Nanobody variants against ribosome-binding factor A

Target, ribosome-binding factor A from Endomicrobiia: MPLSYKRSVRVSELIQQTISSIVREMKDLDAGLVTVMGANLTDDLLSCKIYYSVLGSEEYKKKVAGILKRSTKQVRHKLALRLNLRCTPTISFVYDDSNERATKVFDMLQRIEEEKDKCIF

Starting nanobody: EVQLVESGGGLVQPGGSLTLSCAASGFSQPFFYMAWYRQAPGKKRELVAGVYGDVMTDYMDSVKGRFTISRDNAKNSVYLQMNSLRAEDTAVYYCAASRGLSPDPDYWGQGTLVTVSS

Structure prediction before any mutation:
């Protein structure tokens, strides 16, 4: 039974749920207009992409992207606390353009900090 | 030093029930993951049930509907309620815990024997 594979998938589901809750609690965001769509944890467990969508104007979408970028370390910290993790994957937010015609203008988000607070242990 | 101590094992007739308990000492914070494994003579240790935080549980197929894992983070403890026990459930049951995302647990208990025999 390949426990490591199943565990990575289960952990991604848990991260998505936890990050969704954290994002809904952020004062700078309108909880009804920002949705966490998914989480993709890498096989080495060191990084996790958080896919999100925004309902609203292009101006609001840019605002949310900026807020999430500035909040990445805080969100990662809250994730660690809620899950009781010593070694928390790095987090990057990626806009989910499932509408497809939405755009390749995630350039600003592609450069979300890749730095990792690796487990010191 | 983190230590996991199991209790609640024993001899029970088929169809009976047992509750296993595991208490952690030497670590005041809850674990990310706590689980029960078991090992029957001549077999590899296998995952029986696990719980991630307070949210998600996994069970091996043969125990679904009969076993329930739960945890109490304030006591840093995990429990396994075992109902409708069968002879094939006979094994040494081990408590395990992780603080990280690695698939292998960081800590193991010494085990408690469960024997299901008429």
């Amino acid at each position: 039974m390949p426990l490591s594979y199943k565990r990575s998938v289960r952990v991604s589901e848990l991260i998505q749920q936890t990050i969704s809750s954290i994002v809904r609690e952020m004062k700078d965001l309108d909880a009804g207009l920002v949705t966490v769509m998914g989480a993709n944890l890498t096989d080495d467990l060191l990084s996790c992409k958080i896919y999100y969508s925004v309902l609203g104007s292009e101006e609001y979408k840019k605002k949310v992207a900026g807020i999430l970028k500035r909040s990445t370390k805080q969100v990662r910290h809250k994730l660690a606390l809620r899950l009781n993790l010593r070694c928390t994957p790095t987090i990057s937010f990626v806009y989910d353009d499932s509408n497809e015609r939405a755009t390749k203008v995630f350039d600003m988000l592609q450069r979300i900090e890749e730095e990792k607070d690796k487990c010191i242990f | 030093e983190v230590q996991l101590v199991e209790s609640g094992g024993g001899l029970v007739q088929p169809g009976g029930s047992l509750t296993l308990s595991c208490a952690a000492s030497g670590f005041s914070q809850p674990f990310f993951y706590m689980a029960w494994y078991r090992q029957a003579p001549g077999k590899k240790r296998e995952l029986v049930a696990g719980v991630y935080g307070d949210v998600m549980t996994d069970y091996m197929d043969s125990v679904k509907g009969r076993f329930t894992i739960s945890r109490d983070n304030a006591k840093n403890s995990v429990y396994l309620q075992m109902n409708s026990l069968r002879a094939e459930d006979t094994a040494v049951y081990y408590c395990a815990a992780s603080r990280g995302l690695s698939p292998d647990p960081d800590y193991w208990g010494q085990g408690t024997l469960v024997t299901v025999s008429s």

The site has a basic part and a hydrophobic part. Target residues K6, R7 and R10 project from a helix near the N-terminus, while V11 and L14 on the same helix form a nonpolar surface with L45, L83, L85 and P89. A target loop presents N84 and R86 alongside.

Every structure and every effect on binding described here comes from computational modelling and scoring, and none is measured. Numbering runs sequentially along each chain rather than by an antibody scheme. Each candidate is made from the parent, the best design up to that point, and all mutations are in the nanobody.

1. The CDR3 pair R99W and L101Q ranks far lower than the parent. In the parent, R99 lies against target R86 and shares a backbone hydrogen bond with it, while L101 sits among target V11, L45, L85 and P89. The mutant cannot be placed reliably on the target. Any relief from separating two positive charges seems outweighed by the bulky tryptophan, the polar glutamine or both.

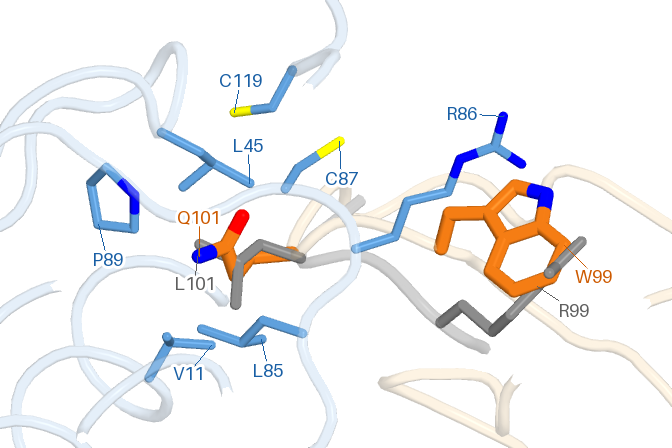
R99W and L101Q near target V11, L45, L85, R86 and P89, with old side chains in gray, new ones in orange and target residues in blue. Throughout, dashed lines are the polar contacts of just the one model drawn; only those that persist from model to model count as bonds in the text.

2. M56Q, in CDR2, is predicted to bind more weakly. Methionine touches target R10 and L14, whereas glutamine retains only L14. Elsewhere, binder P30 gains a backbone hydrogen bond to target N84, and binder P103 leaves target S4. Reduced packing along the helix may account for the decline.

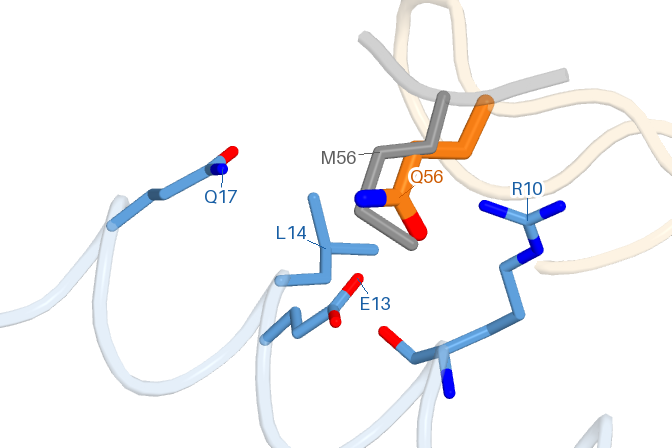
M56Q with target R10, E13, L14 and Q17.

3. T57Q, also in CDR2, ranks about level with the parent, so threonine stays. Both residues hydrogen-bond to target R10 through the backbone, which probably explains why exchanging the side chain matters so little.

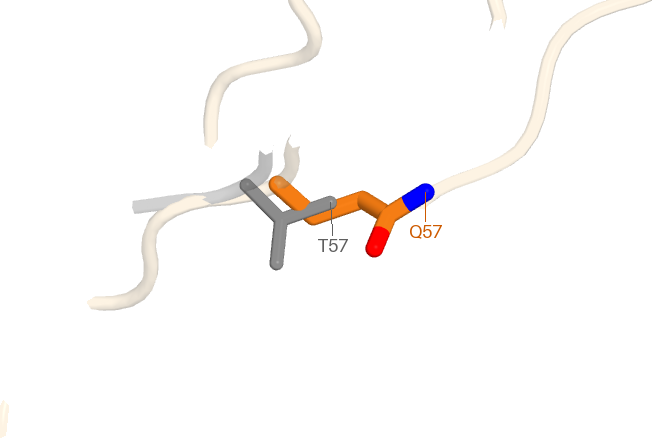
T57Q, with no target residue near enough to be drawn.

4. With P30Y in CDR1, the candidate is far inferior by the score. The proline rests against target N84, and the tyrosine variant yields no dependable model of the complex. Proline is compact and restricts the backbone, so the mutation may loosen the loop or introduce a ring too large for this spot.

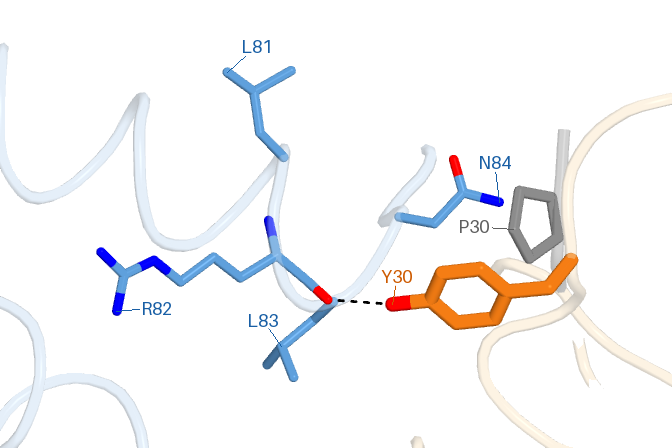
P30Y beside target L81, R82, L83 and N84.

5. Together, Y33N in CDR1 and P103V in CDR3 are predicted to diminish binding sharply. Both original residues lie against target R7, and P103 also touches target S4 and makes a backbone hydrogen bond to R7. How the mutant would sit is uncertain. The surroundings of the arginine are plausibly disrupted, but the loss cannot be assigned to either mutation alone.

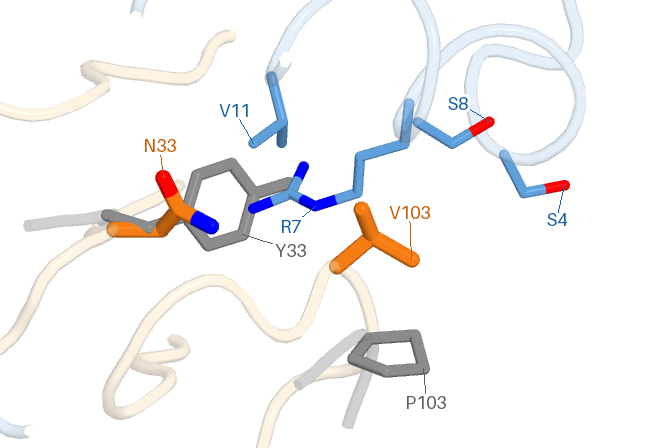
Y33N and P103V with target S4, R7, S8 and V11.

6. L101R ranks far lower. It puts a long, charged side chain where leucine meets target V11, L45, L85 and P89, and no convincing binding arrangement emerges. The likely difficulty is the cost of taking a charge out of water and placing it among nonpolar groups.

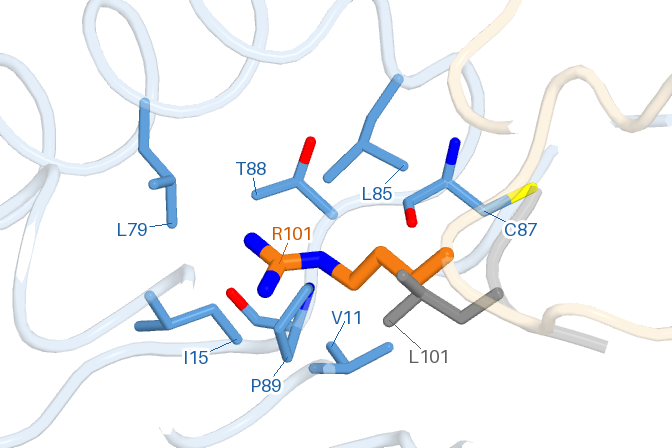
L101R laid onto the parent's pose, near target V11, I15, L79, L85 and P89.

7. The CDR2 mutation Y52T is inferior to the parent by the score. Tyrosine spans target R7, R10 and V11, offering a broad face suited to both arginine side chains and valine. Threonine is probably too short to cover that stretch, although the modelled complex is too uncertain to confirm this.

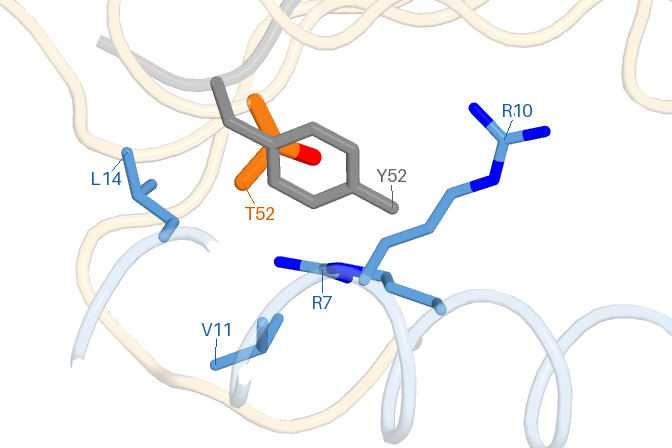
Y52T next to target R7, R10, V11 and L14.

8. L101S is predicted to bind much more weakly. Serine is small and polar, a poor substitute for leucine against the target's hydrophobic patch, and the variant has no well-defined placement. Since both serine and arginine fare badly, the position appears to need nonpolar bulk, which may also bear on candidate 1.

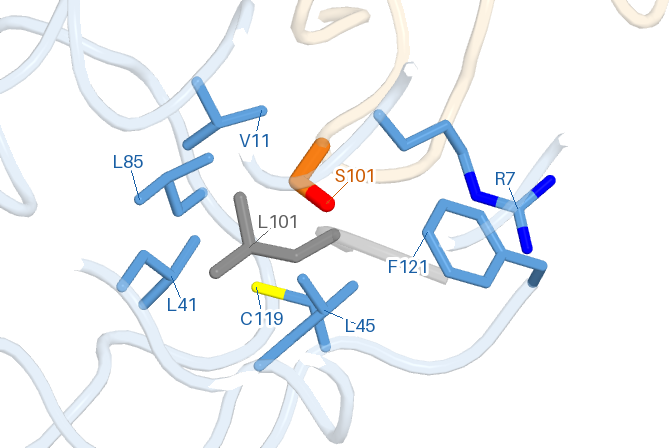
L101S with target R7, V11, L41, L45 and L85.

9. D58N, in CDR2, ranks far lower than the parent. Aspartate lies against target R10 and forms a salt bridge with it. Asparagine has nearly the same shape but no charge, and it gives no trustworthy complex. So large an effect from so small a change suggests that the charge pairing is central.

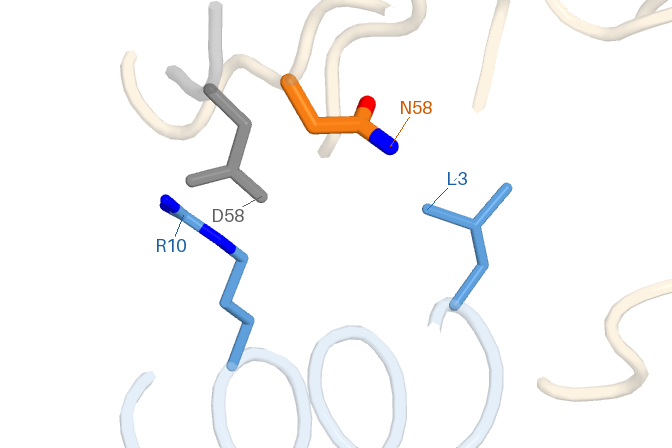
D58N with target L3 and R10.

10. Combining L101R with S102G in CDR3 is predicted to diminish binding greatly. The parent's L101 occupies the hydrophobic patch, while S102 only grazes target R7 and L45. The mutant's contacts cannot be assigned reliably. L101R alone causes a large drop, so this result says little about the glycine.

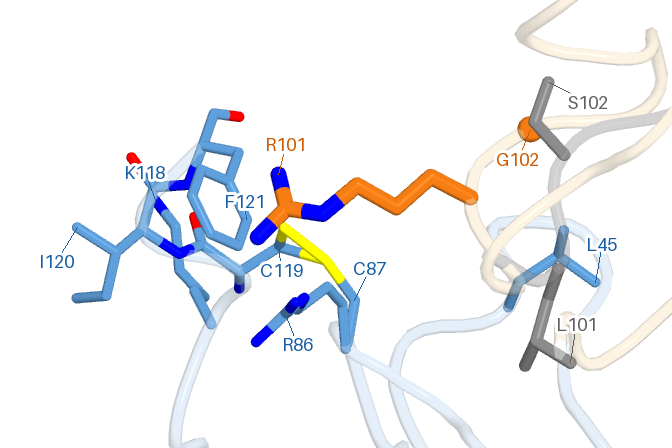
L101R and S102G laid onto the parent's pose, near target L45, R86, C87 and C119.

11. M56L ranks lower. Leucine touches target R10 and L14 just as methionine does, so the local contacts do not explain the result. Farther away, binder Y52 gains a hydrogen bond to target R7, but that arginine loses its packing with binder Y33 and its hydrogen bond to the P103 backbone. P103 also parts from target S4. The branched side chain may shift how the nanobody is seated.

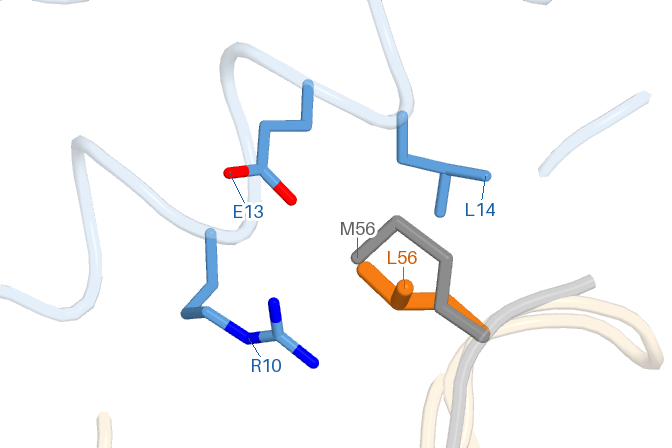
M56L beside target R10, E13 and L14.

12. S102G alone is predicted to bind more tightly and becomes the parent. Where serine only brushes target R7 and L45, glycine makes a backbone hydrogen bond to R7. Binder Y52 also gains a hydrogen bond to R7, D58 reaches target K6, and P30 trades packing against target N84 for a backbone hydrogen bond. Binder Y33 and P103 lose their packing with target R7 and S4, respectively. Glycine's flexibility may let CDR3 turn its backbone toward the arginine, a benefit apparently masked by L101R in candidate 10.

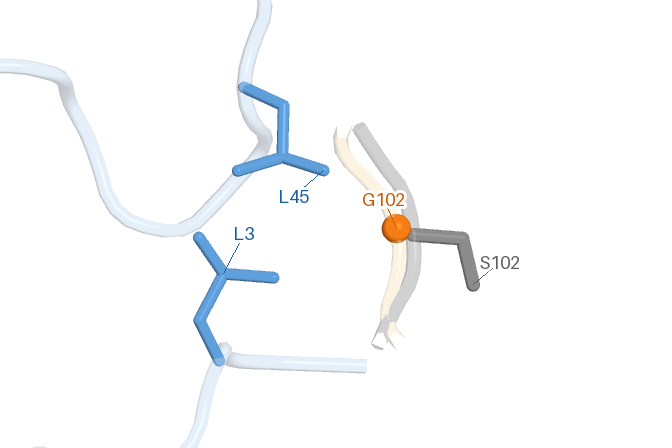
S102G with target L3 and L45.

13. The CDR2 pair V55G and M56N is superior by the score, and both mutations are carried forward. Position 55 has no lasting contact with the target before or after. In the parent, M56 touches target R10, E13 and L14, whereas N56 keeps only R10, and binder Y52 and D54 now meet L14. Binder Y52 and D58 give up packing with target R7 and R10, respectively, and Y59 loses a backbone hydrogen bond to target K6. Glycine may allow the loop to rearrange and compensate for the missing methionine, unlike in candidates 2 and 11, but neither mutation is tested alone.

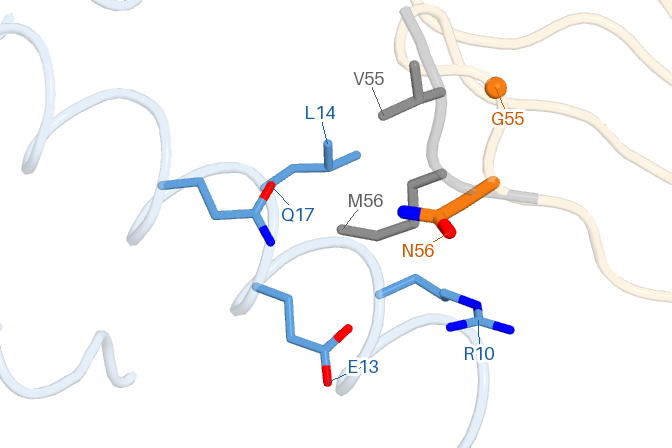
V55G and M56N near target R10, E13, L14 and Q17.

14. G53I, in CDR2, is predicted to boost binding and joins the parent. Glycine makes no consistent contact here, while isoleucine reaches target L83 and N84. The other contacts hold, so the gain probably comes from filling vacant space at the edge of the hydrophobic surface.

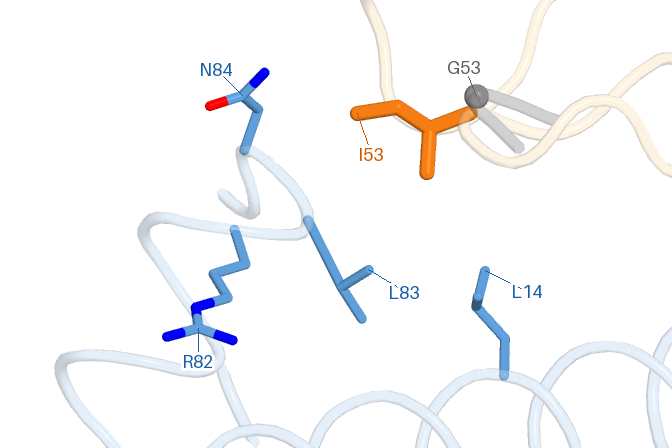
G53I with target L14, R82, L83 and N84.

15. Q29R, in CDR1, leaves the ranking essentially unchanged and is not kept. Glutamine scarcely reaches target N84. Arginine lies against that residue and hydrogen-bonds both to it and to the backbone of target L81. The added contacts bring no clear advantage, perhaps because they only repay the cost of ordering a flexible side chain and displacing water.

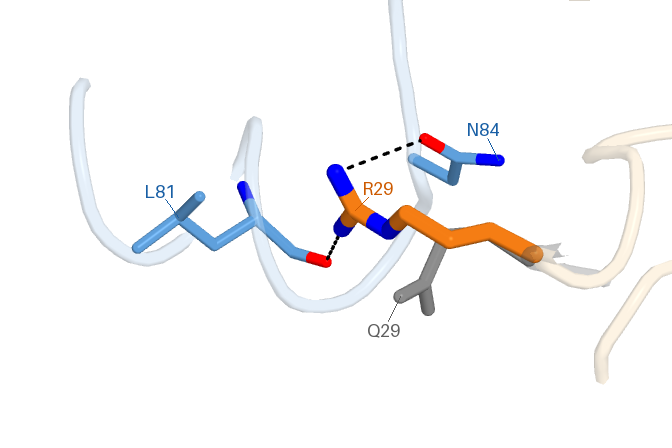
Q29R beside target L81 and N84.

16. F32Y, in CDR1, ranks far lower, and the parent stands. Phenylalanine nestles against target V11, L14, L83 and L85. Tyrosine keeps the leucines but loses V11, and the backbones of binder G100 and L101 lose their hydrogen bonds to target R7. The added hydroxyl probably fits poorly in this nonpolar setting, shifting the ring and disturbing CDR3.

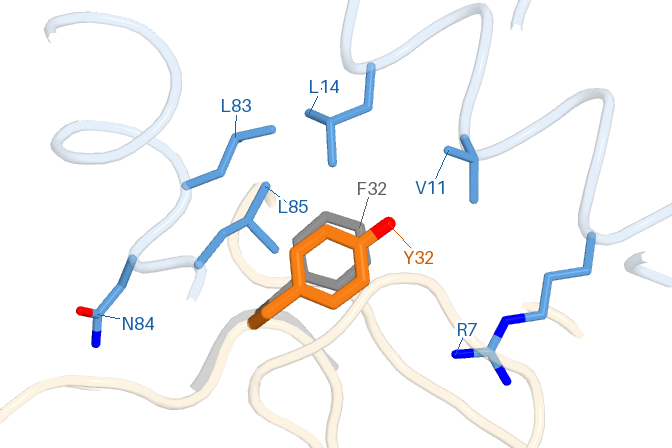
F32Y among target R7, V11, L14, L83, N84 and L85.

The best design overall is candidate 14, which carries G53I, V55G, M56N and S102G. It ranks far higher than the starting nanobody, and its interface is predicted with confidence.

Final sequence: EVQLVESGGGLVQPGGSLTLSCAASGFSQPFFYMAWYRQAPGKKRELVAGVYIDGNTDYMDSVKGRFTISRDNAKNSVYLQMNSLRAEDTAVYYCAASRGLGPDPDYWGQGTLVTVSS

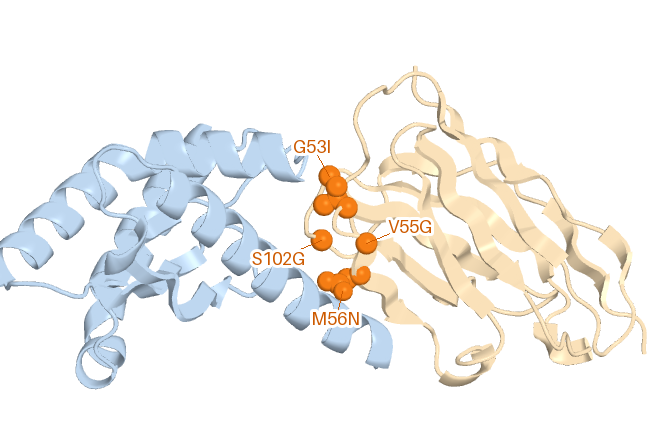
The whole final complex, with the target in pale blue, the binder in pale orange and the side chains that differ from the start as orange spheres.

Against this target, the predictions favor nonpolar side chains on the hydrophobic surface: F32 against target V11, L14, L83 and L85, L101 against V11, L41, L85 and P89, and I53 at the edge by L83 and N84. Along the basic helix, they favor a negative charge at binder position 58 to pair with target R10, an aromatic ring at 52, and glycine at 102, where the CDR3 backbone from 100 to 102 hydrogen-bonds to target R7. Proline is preferred to tyrosine at 30, and G55 with N56 is favored as a pair. The final model also holds target R86 through the backbone of binder R99 and a salt bridge from D106, though no candidate isolates either contact.

The changes to avoid, by the same predictions, are polar or charged residues at 101, a hydroxyl on the ring at 32, loss of the charge at 58, a short side chain at 52, glutamine or leucine alone at 56, and Y33N combined with P103V. Positions 29 and 57 tolerate the substitutions tried but gain nothing evident from them.